# Shaping an antibody Fv against a PaaX-like domain

The target was a PaaX-like C-terminal domain-containing protein, possibly a single domain of it. Its site consisted mainly of loops bearing aromatic, proline and acidic residues.

Target sequence: MVHHLRFFFEAGVDTPLWPEDMASPYGYPCDLARLPISRETRDELARLSEWYQSSIDWDYPPNPSPWSDEESRRFKQQALGALDVLRRELGAGFVVRDESLL

Starting Fv: VH: QVQLQQSGPRLVRPSQTLSLTCAISGDSLGGGISISSWIRQSPSRGLEWLGRTYTGPGNKNDYAVSVKSRITVNPDTSRNQFTLQLNSVTPEDTALYYCARNGKIDGRIVDAFQYWGQGTLVTVSS VL: QSALTQPASVSGSPGQSITISCTGTSSDIGKYDYVSWYQQHPDKAPKVLLYEVSKRPSGVSSRFSGSKSGNTASLTISGLQAEDQADYHCSSLASNKEDVFGGGTKLTVL

The two are predicted to dock like this:
């Protein structure tokens, strides 16, 4: 069976990897320790998620991101790089849909 | 589909506390940041925003100055609901009370009330 | 007292266009682009038509458009239809982080 996962960053959430539905055996969001990925990849996903939290105006979250255009571009590049590594490590047993809209 | 279902008493005596509950289905209150509000409507005042609660890091509330001394809005993530408490009510608190939640577009919260409960008409009288 | 001023009523015939104004201050409409418009049919909860002045949520007809100049926001409804007969409310974020509403406008389609 092929497992379908979703890749997107969420304000207040510490990982960008999500199952297709809330009843997933991997958790909602995914518990990365239950997936066949390296510690380096888990740490990178956590780092990106923490970095993403700084894109939110926590005084009033609907406000524009405090990130500059340069910071947004750097984040996007690193997030896409992490997604590529994630896809390779998960292999053919998983399909990861990029929903990040970065 | 996200739906908001309200519950609570429809008649409250002056000086008592008005308490209303808004239950959420089709989404999780604790699955990231969310913004939830109470809004009331009367013929004399129209729509009137009362306050909001944020769920997520740095949990906080904003309240309308007109009710700030009397209002509390609380999230309850374990029951997937949030509540309004309005203390020391008077007949001028008689209104149709709505719960509402801000929308999300492309993973970001927008400044708009996209989801509304069905409304609860609360009468404050002796 | 509503913080934002709307006309109490407007009317139009099917197929016409109408505009509803919403006037605030430099502390709300004039300060932020957080203006929203809501449609409310009798005995129903409000439904968002526009947010951030002119943006339409998915599923809202392009017949609804919005604009802002200075302290005044406007909702335009083109190609009026009978089902557009409703109350219309504007809202804005204010500088004290309150949301403020207009008094509402009753649209009659004749």
């Amino acid at each position: 069976m092929v497992h379908h996962l979703r890749f997107f960053f969420e304000a207040g959430v510490d990982t960008p990897l999500w199952p297709e539905d809330m009843a997933s055996p991997y958790g909602y969001p995914c518990d990365l320790a239950r997936l066949p990925i390296s510690r380096e990849t888990r740490d990178e996903l956590a780092r990106l998620s923490e970095w993403y939290q700084s894109s939110i105006d926590w005084d009033y979250p609907p406000n524009p991101s405090p990130w500059s255009d340069e910071e947004s571009r750097r984040f996007k590049q690193q997030a896409l790089g992490a997604l590529d590594v994630l896809r390779r490590e998960l292999g053919a047993g998983f399909v990861v849909r990029d929903e990040s809209l970065l | 589909q996200v739906q908001l279902q309200q519950s609570g008493p429809r008649l409250v005596r002056p000086s008592q506390t008005l308490s209303l509950t808004c239950a959420i289905s089709g989404d999780s209150l604790g699955g990231g940041i969310s913004i939830s509000s109470w809004i009331r409507q009367s013929p004399s005042r129209g729509l009137e925003w009362l306050g909001r609660t944020y769920t997520g890091p740095g949990n906080k509330n904003d309240y309308a100055v007109s009710v700030k001394s009397r209002i509390t809005v609380n999230p309850d993530t374990s029951r997937n609901q949030f509540t309004l408490q309005l203390n020391s009510v008077t007949p001028e608190d008689t209104a149709l009370y709505y719960c509402a939640r801000n929308g999300k577009i492309d993973g970001r919260i927008v400044d708009a009330f996209q989801y509304w409960g069905q409304g609860t008409l609360v009468t404050v009288s002796s | 007292q509503s913080a934002l001023t709307q006309p109490a009523s407007v009317s139009g015939s099917p197929g016409q266009s109408i505009t509803i104004s919403c006037t605030g201050t430099s502390s709300d409409i004039g300060k932020y682009d957080y203006v929203s418009w809501y449609q409310q049919h009798p005995d129903k909860a409000p439904k968002v038509l526009l947010y951030e002045v002119s943006k339409r949520p998915s599923g809202v007809s392009s017949r609804f458009s919005g604009s802002k100049s200075g302290n005044t926001a406007s909702l335009t409804i083109s190609g009026l239809q009978a089902e557009d007969q409703a109350d219309y409310h504007c809202s804005s974020l204010a500088s004290n982080k309150e949301d403020v509403f207009g008094g509402g406008t009753k649209l009659t389609v004749l």

All structures and outcomes here were computed rather than measured, and the predictions may be mistaken. Numbering runs sequentially along each chain, following no antibody scheme. Binder residues are marked heavy or light, and the parent is the best design at each point.

## Around the target's Trp58 to Asn63 loop

The first mutant, heavy Asp106Met/Asp111Val with light Lys97Arg, ranked worse than the starting parent. Heavy Asp111 had hydrogen-bonded to target Tyr60 and rested against Tyr60 and Pro62, light Lys97 had formed a salt bridge with target Asp59, and heavy Asp106 had lacked a steady partner. The mutant could not be placed reliably, so the responsible swap was unclear.

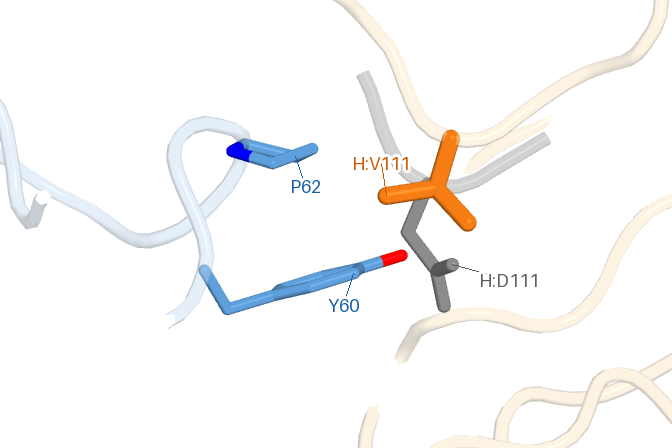
Heavy Asp111Val beside target Tyr60 and Pro62, with the old side chain gray, the new one orange and target residues blue. Here and below, any dashes link polar atoms that lie close in one sampled model; a bond that most other predictions lack is treated as absent in the text.

Heavy Gly32Arg/Tyr54Met also ranked worse. The arginine reached target Val13, Trp18 and Tyr28, but methionine only grazed target Tyr60 and Pro61, where the tyrosine ring had packed. A backbone hydrogen bond with target Ala11 also passed from heavy Ile33 to heavy Gly107, and light Lys97 lost its bond to the target backbone. These disturbances may have outweighed the new packing.

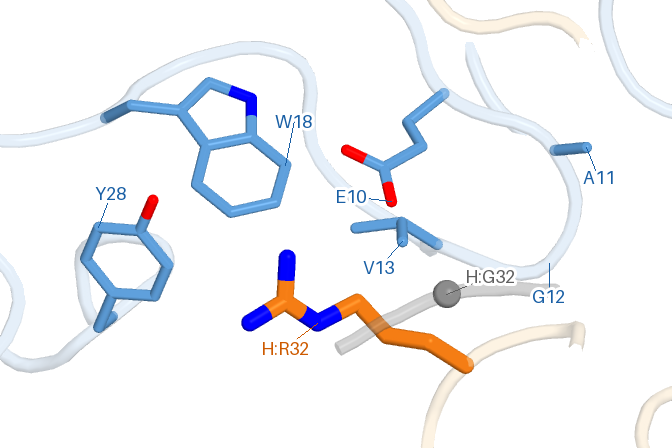
Heavy Gly32Arg near target Val13, Trp18 and Tyr28.

With heavy Ile33Leu/Asp111Ile, the design ranked far worse. Heavy Ile33 had nestled against target Ala11, Trp58 and Pro61, and no dependable model showed what replaced those contacts. Like valine before it, isoleucine at heavy 111 could not hydrogen-bond to target Tyr60, a plausible cost that neither mutant isolated.

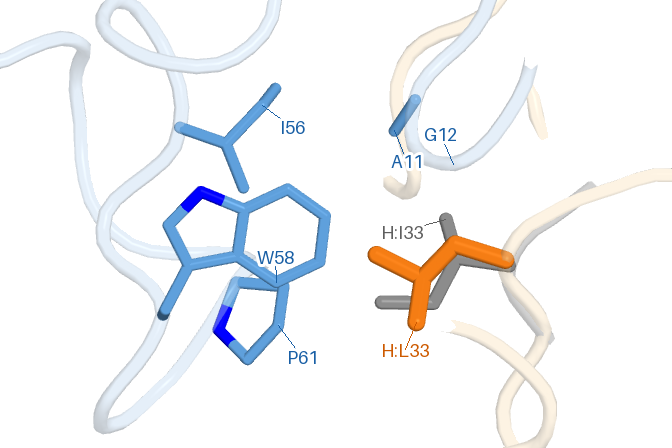
Heavy Ile33Leu among target Ala11, Trp58 and Pro61.

## The target's C-terminus and the rim of the site

Heavy Asp106Tyr ranked about the same as the parent and was not kept. Tyrosine gained a contact with target Leu102, while heavy Arg108 bonded to target Ser55 and heavy Ile109 met target Pro62. The contacts did not explain why these additions brought no benefit.

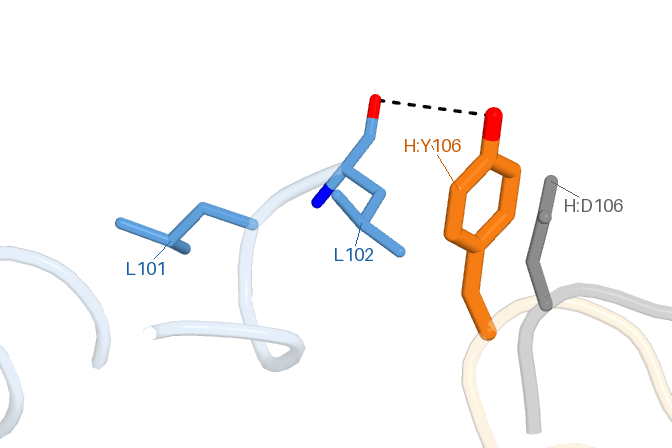
Heavy Asp106Tyr beside target Leu101 and Leu102.

Pairing heavy Gly32Tyr with light Lys97Gly gave a mutant that ranked worse. Heavy Gly32 had only brushed target Glu10, Ala11 and Val13, whereas light Lys97 had engaged target Asp59. Without a trustworthy model of the complex, added bulk at one position could not be separated from a lost side chain at the other.

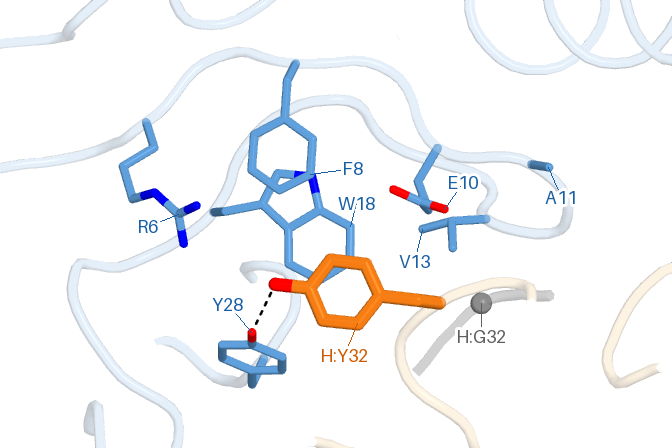
Heavy Gly32Tyr near target Glu10, Ala11, Val13 and Trp18.

Heavy Tyr54Asn/Lys60Arg with light Tyr34Arg ranked worse, leaving the starting Fv as parent. Both tyrosines had packed against target Tyr60, and neither replacement did. The swap at light 34 also lost hydrogen bonds to target Asn63, and heavy Arg60 touched target Asp59 without lysine's bond to its backbone. New packing elsewhere apparently did not compensate.

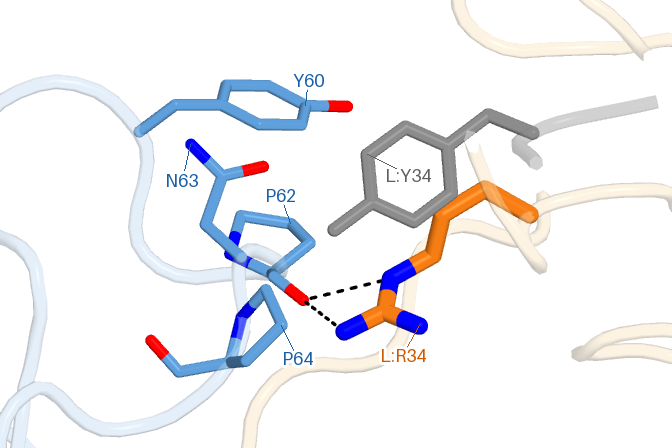
Light Tyr34Arg beside target Tyr60, Pro62 and Asn63.

## Heavy CDR2 and light CDR3

The single swap heavy Gly56Lys ranked better and became the parent. Glycine had made no lasting contact, whereas lysine hydrogen-bonded to the backbone of target Gly12. A long, flexible donor can reach an exposed loop backbone, which probably gave this CDR an extra anchor.

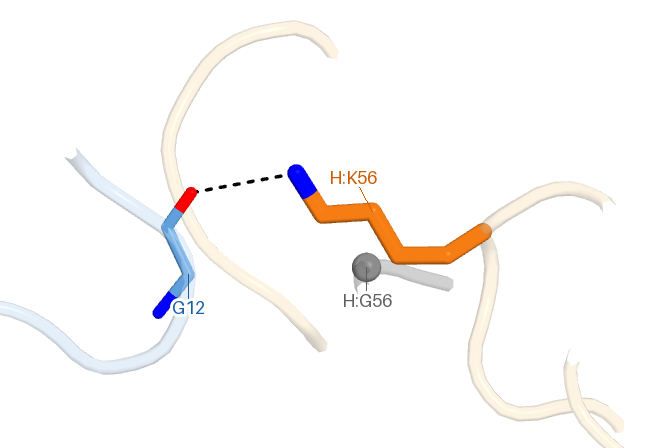
Heavy Gly56Lys next to target Gly12.

Heavy Pro57Ile with light Lys97Leu ranked better again, and both swaps were carried forward. In this parent, heavy Pro57 no longer held its starting contacts with target Gly12 and Trp58; isoleucine settled against Trp58 and Pro61. Leucine at light 97 exchanged the salt bridge and hydrogen bond with target Asp59 for packing on Tyr60, and heavy Ile109 met target Pro62. Covering these rings with nonpolar side chains seemed, taken together, to be worth more than an ion pair.

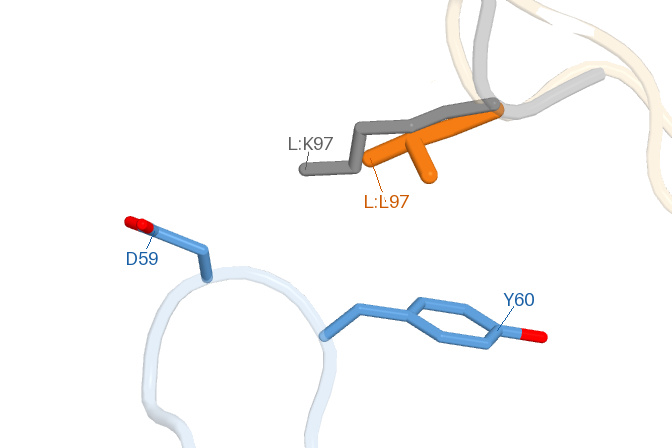
Light Lys97Leu beside target Asp59 and Tyr60.

The mutant carrying heavy Ile57Gly/Val110Ile and light Leu97Lys ranked far worse. Lysine recovered its bonds to target Asp59 but gave up Tyr60, and glycine could not replace isoleucine against target Trp58 and Pro61. Heavy 110 merely skimmed target Pro62 with either side chain, so lost packing at the other two positions was the likelier cause.

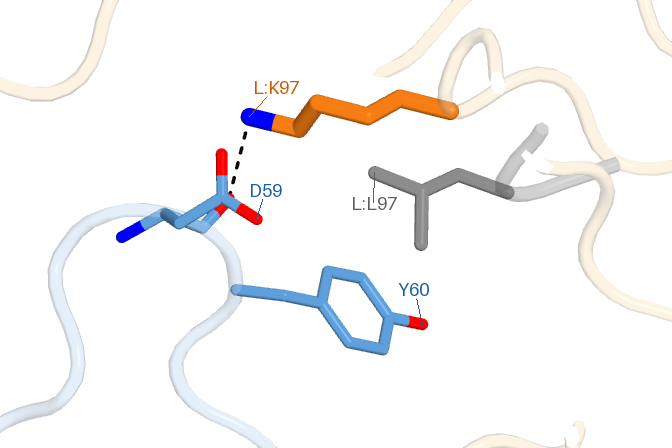
Light Leu97Lys beside target Asp59 and Tyr60.

Heavy Lys56Gly/Asp106Gly likewise ranked far worse. Removing the lysine erased its hydrogen bond and packing with target Gly12, while heavy 106 went from no steady contact to glancing ones. This agreed with the earlier gain from heavy Lys56, although a more flexible heavy CDR3 may have contributed.

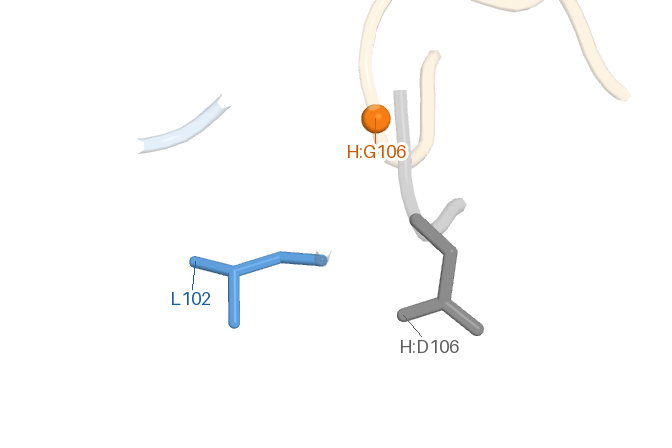
Heavy Asp106Gly near target Leu102.

## Heavy CDR3 and the two CDR1 loops

Heavy Gly107Arg with light Tyr34His ranked better and became the new parent. Where glycine had hardly reached the target, arginine lay against target Phe8 and formed a salt bridge and a backbone hydrogen bond with Glu99, despite the nearby positive charge of target Arg6. The smaller histidine gave up target Tyr60 and the backbone bonds, but packed on Pro62 and still bonded to Asn63. Heavy Arg52 now met target Tyr60, and heavy Asp106 met target Leu101. The arginine's new contacts offered a plausible explanation, though neither swap was tested alone.

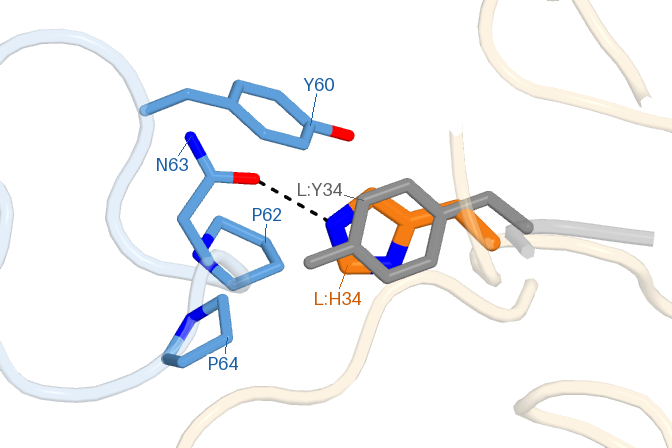
Light Tyr34His beside target Tyr60, Pro62 and Asn63.

Next came heavy Gly30Ala/Gly31Ile/Ile33Leu, which ranked better and was adopted whole. Heavy Gly31 had only grazed target Val13, but isoleucine packed against target Trp18 and Tyr28, aromatic surfaces suited to a branched hydrocarbon. Heavy Leu33 preserved its predecessor's contacts, including the backbone bond with target Ala11, and heavy 30 still had no steady partner. The new packing may therefore have driven the gain. Leucine's acceptance here also suggested that heavy Asp111Ile had been the more damaging half of their earlier pairing.

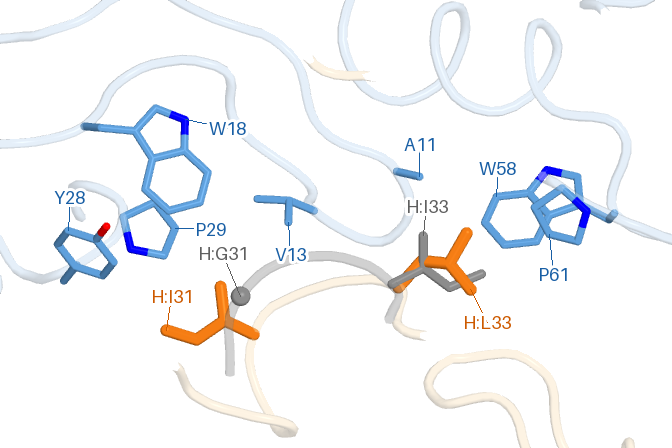
Heavy Ile33Leu and Gly31Ile among target Ala11, Trp18, Tyr28, Trp58 and Pro61.

## Beside target Asp59, Tyr60 and Pro62

Heavy Ile109Met left the ranking essentially unchanged and was set aside. Both side chains lay against target Pro62, which seemed to accept either nonpolar shape.

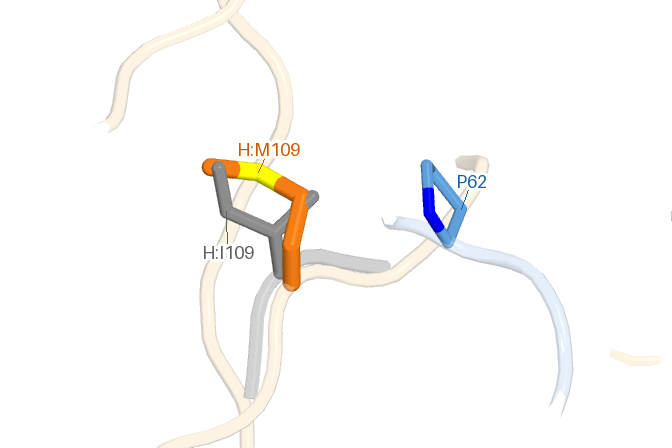
Heavy Ile109Met next to target Pro62.

Light Leu97Ile/Asp99Ala ranked about level with the parent, which was retained. Isoleucine covered target Tyr60 as leucine had, and alanine gave up only a faint contact with that ring.

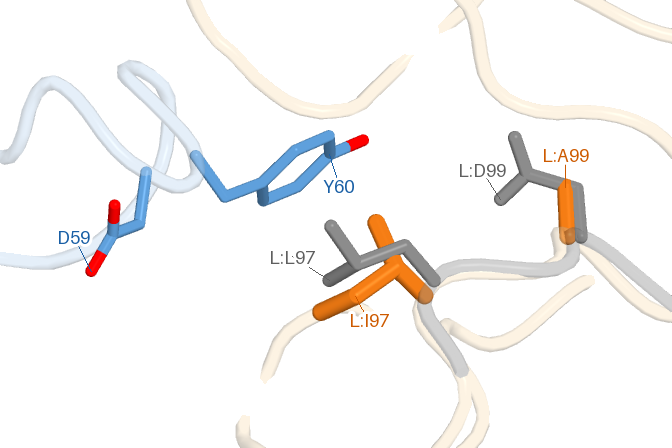
Light Leu97Ile/Asp99Ala near target Asp59 and Tyr60.

Heavy Lys60His also ranked about the same and was not kept. Lysine had packed against target Asp59 and bonded to its backbone, whereas histidine made no consistent contact. Those interactions appeared dispensable in this parent.

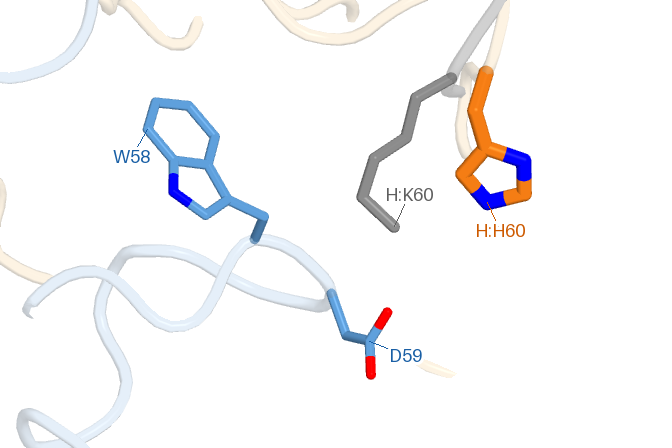
Heavy Lys60His near target Trp58 and Asp59.

## The whole interface

The best design carried heavy Gly30Ala/Gly31Ile/Ile33Leu/Gly56Lys/Pro57Ile/Gly107Arg and light Tyr34His/Lys97Leu. It ranked far better than the start, and its interface was predicted with confidence.

Final Fv: VH: QVQLQQSGPRLVRPSQTLSLTCAISGDSLAIGLSISSWIRQSPSRGLEWLGRTYTKIGNKNDYAVSVKSRITVNPDTSRNQFTLQLNSVTPEDTALYYCARNGKIDRRIVDAFQYWGQGTLVTVSS VL: QSALTQPASVSGSPGQSITISCTGTSSDIGKYDHVSWYQQHPDKAPKVLLYEVSKRPSGVSSRFSGSKSGNTASLTISGLQAEDQADYHCSSLASNLEDVFGGGTKLTVL

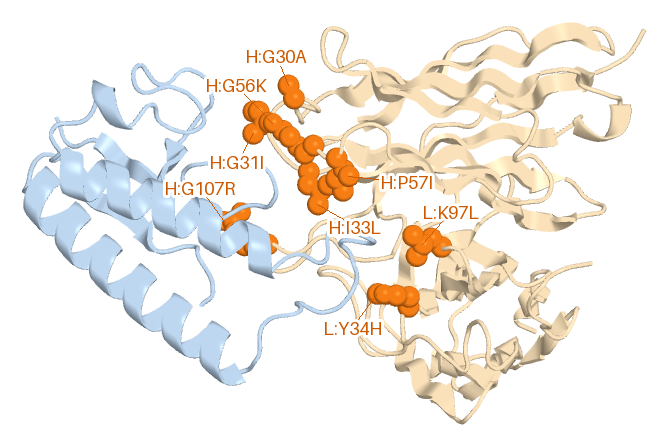
The whole final complex, with the target pale blue, the binder pale orange and side chains that differ from the start as orange spheres.

The predictions favored nonpolar cover for the target's rings: isoleucine at heavy 57 and leucine or isoleucine at heavy 33 against Trp58 and Pro61, leucine or isoleucine at light 97 against Tyr60, and isoleucine at heavy 31 against Trp18 and Tyr28. Heavy Tyr54 supplied an aromatic partner for target Tyr60 and Pro61.

Around that packing they favored polar anchors: heavy Lys56 at target Gly12, heavy Arg107 at target Glu99, heavy Asp111 at target Tyr60, and a hydrogen-bonding ring at light 34 for target Asn63. Only the benefit of heavy Lys56 was isolated, and in the final model it touched Gly12 without the earlier hydrogen bond.

The predictions disfavored mutants that put glycine at heavy 56 or 57, removed the ring at heavy 54, made heavy 111 nonpolar or added bulk at heavy 32, although each of these came with other swaps. They gave little reason to preserve bonds to target Asp59 at the expense of packing on the neighboring rings.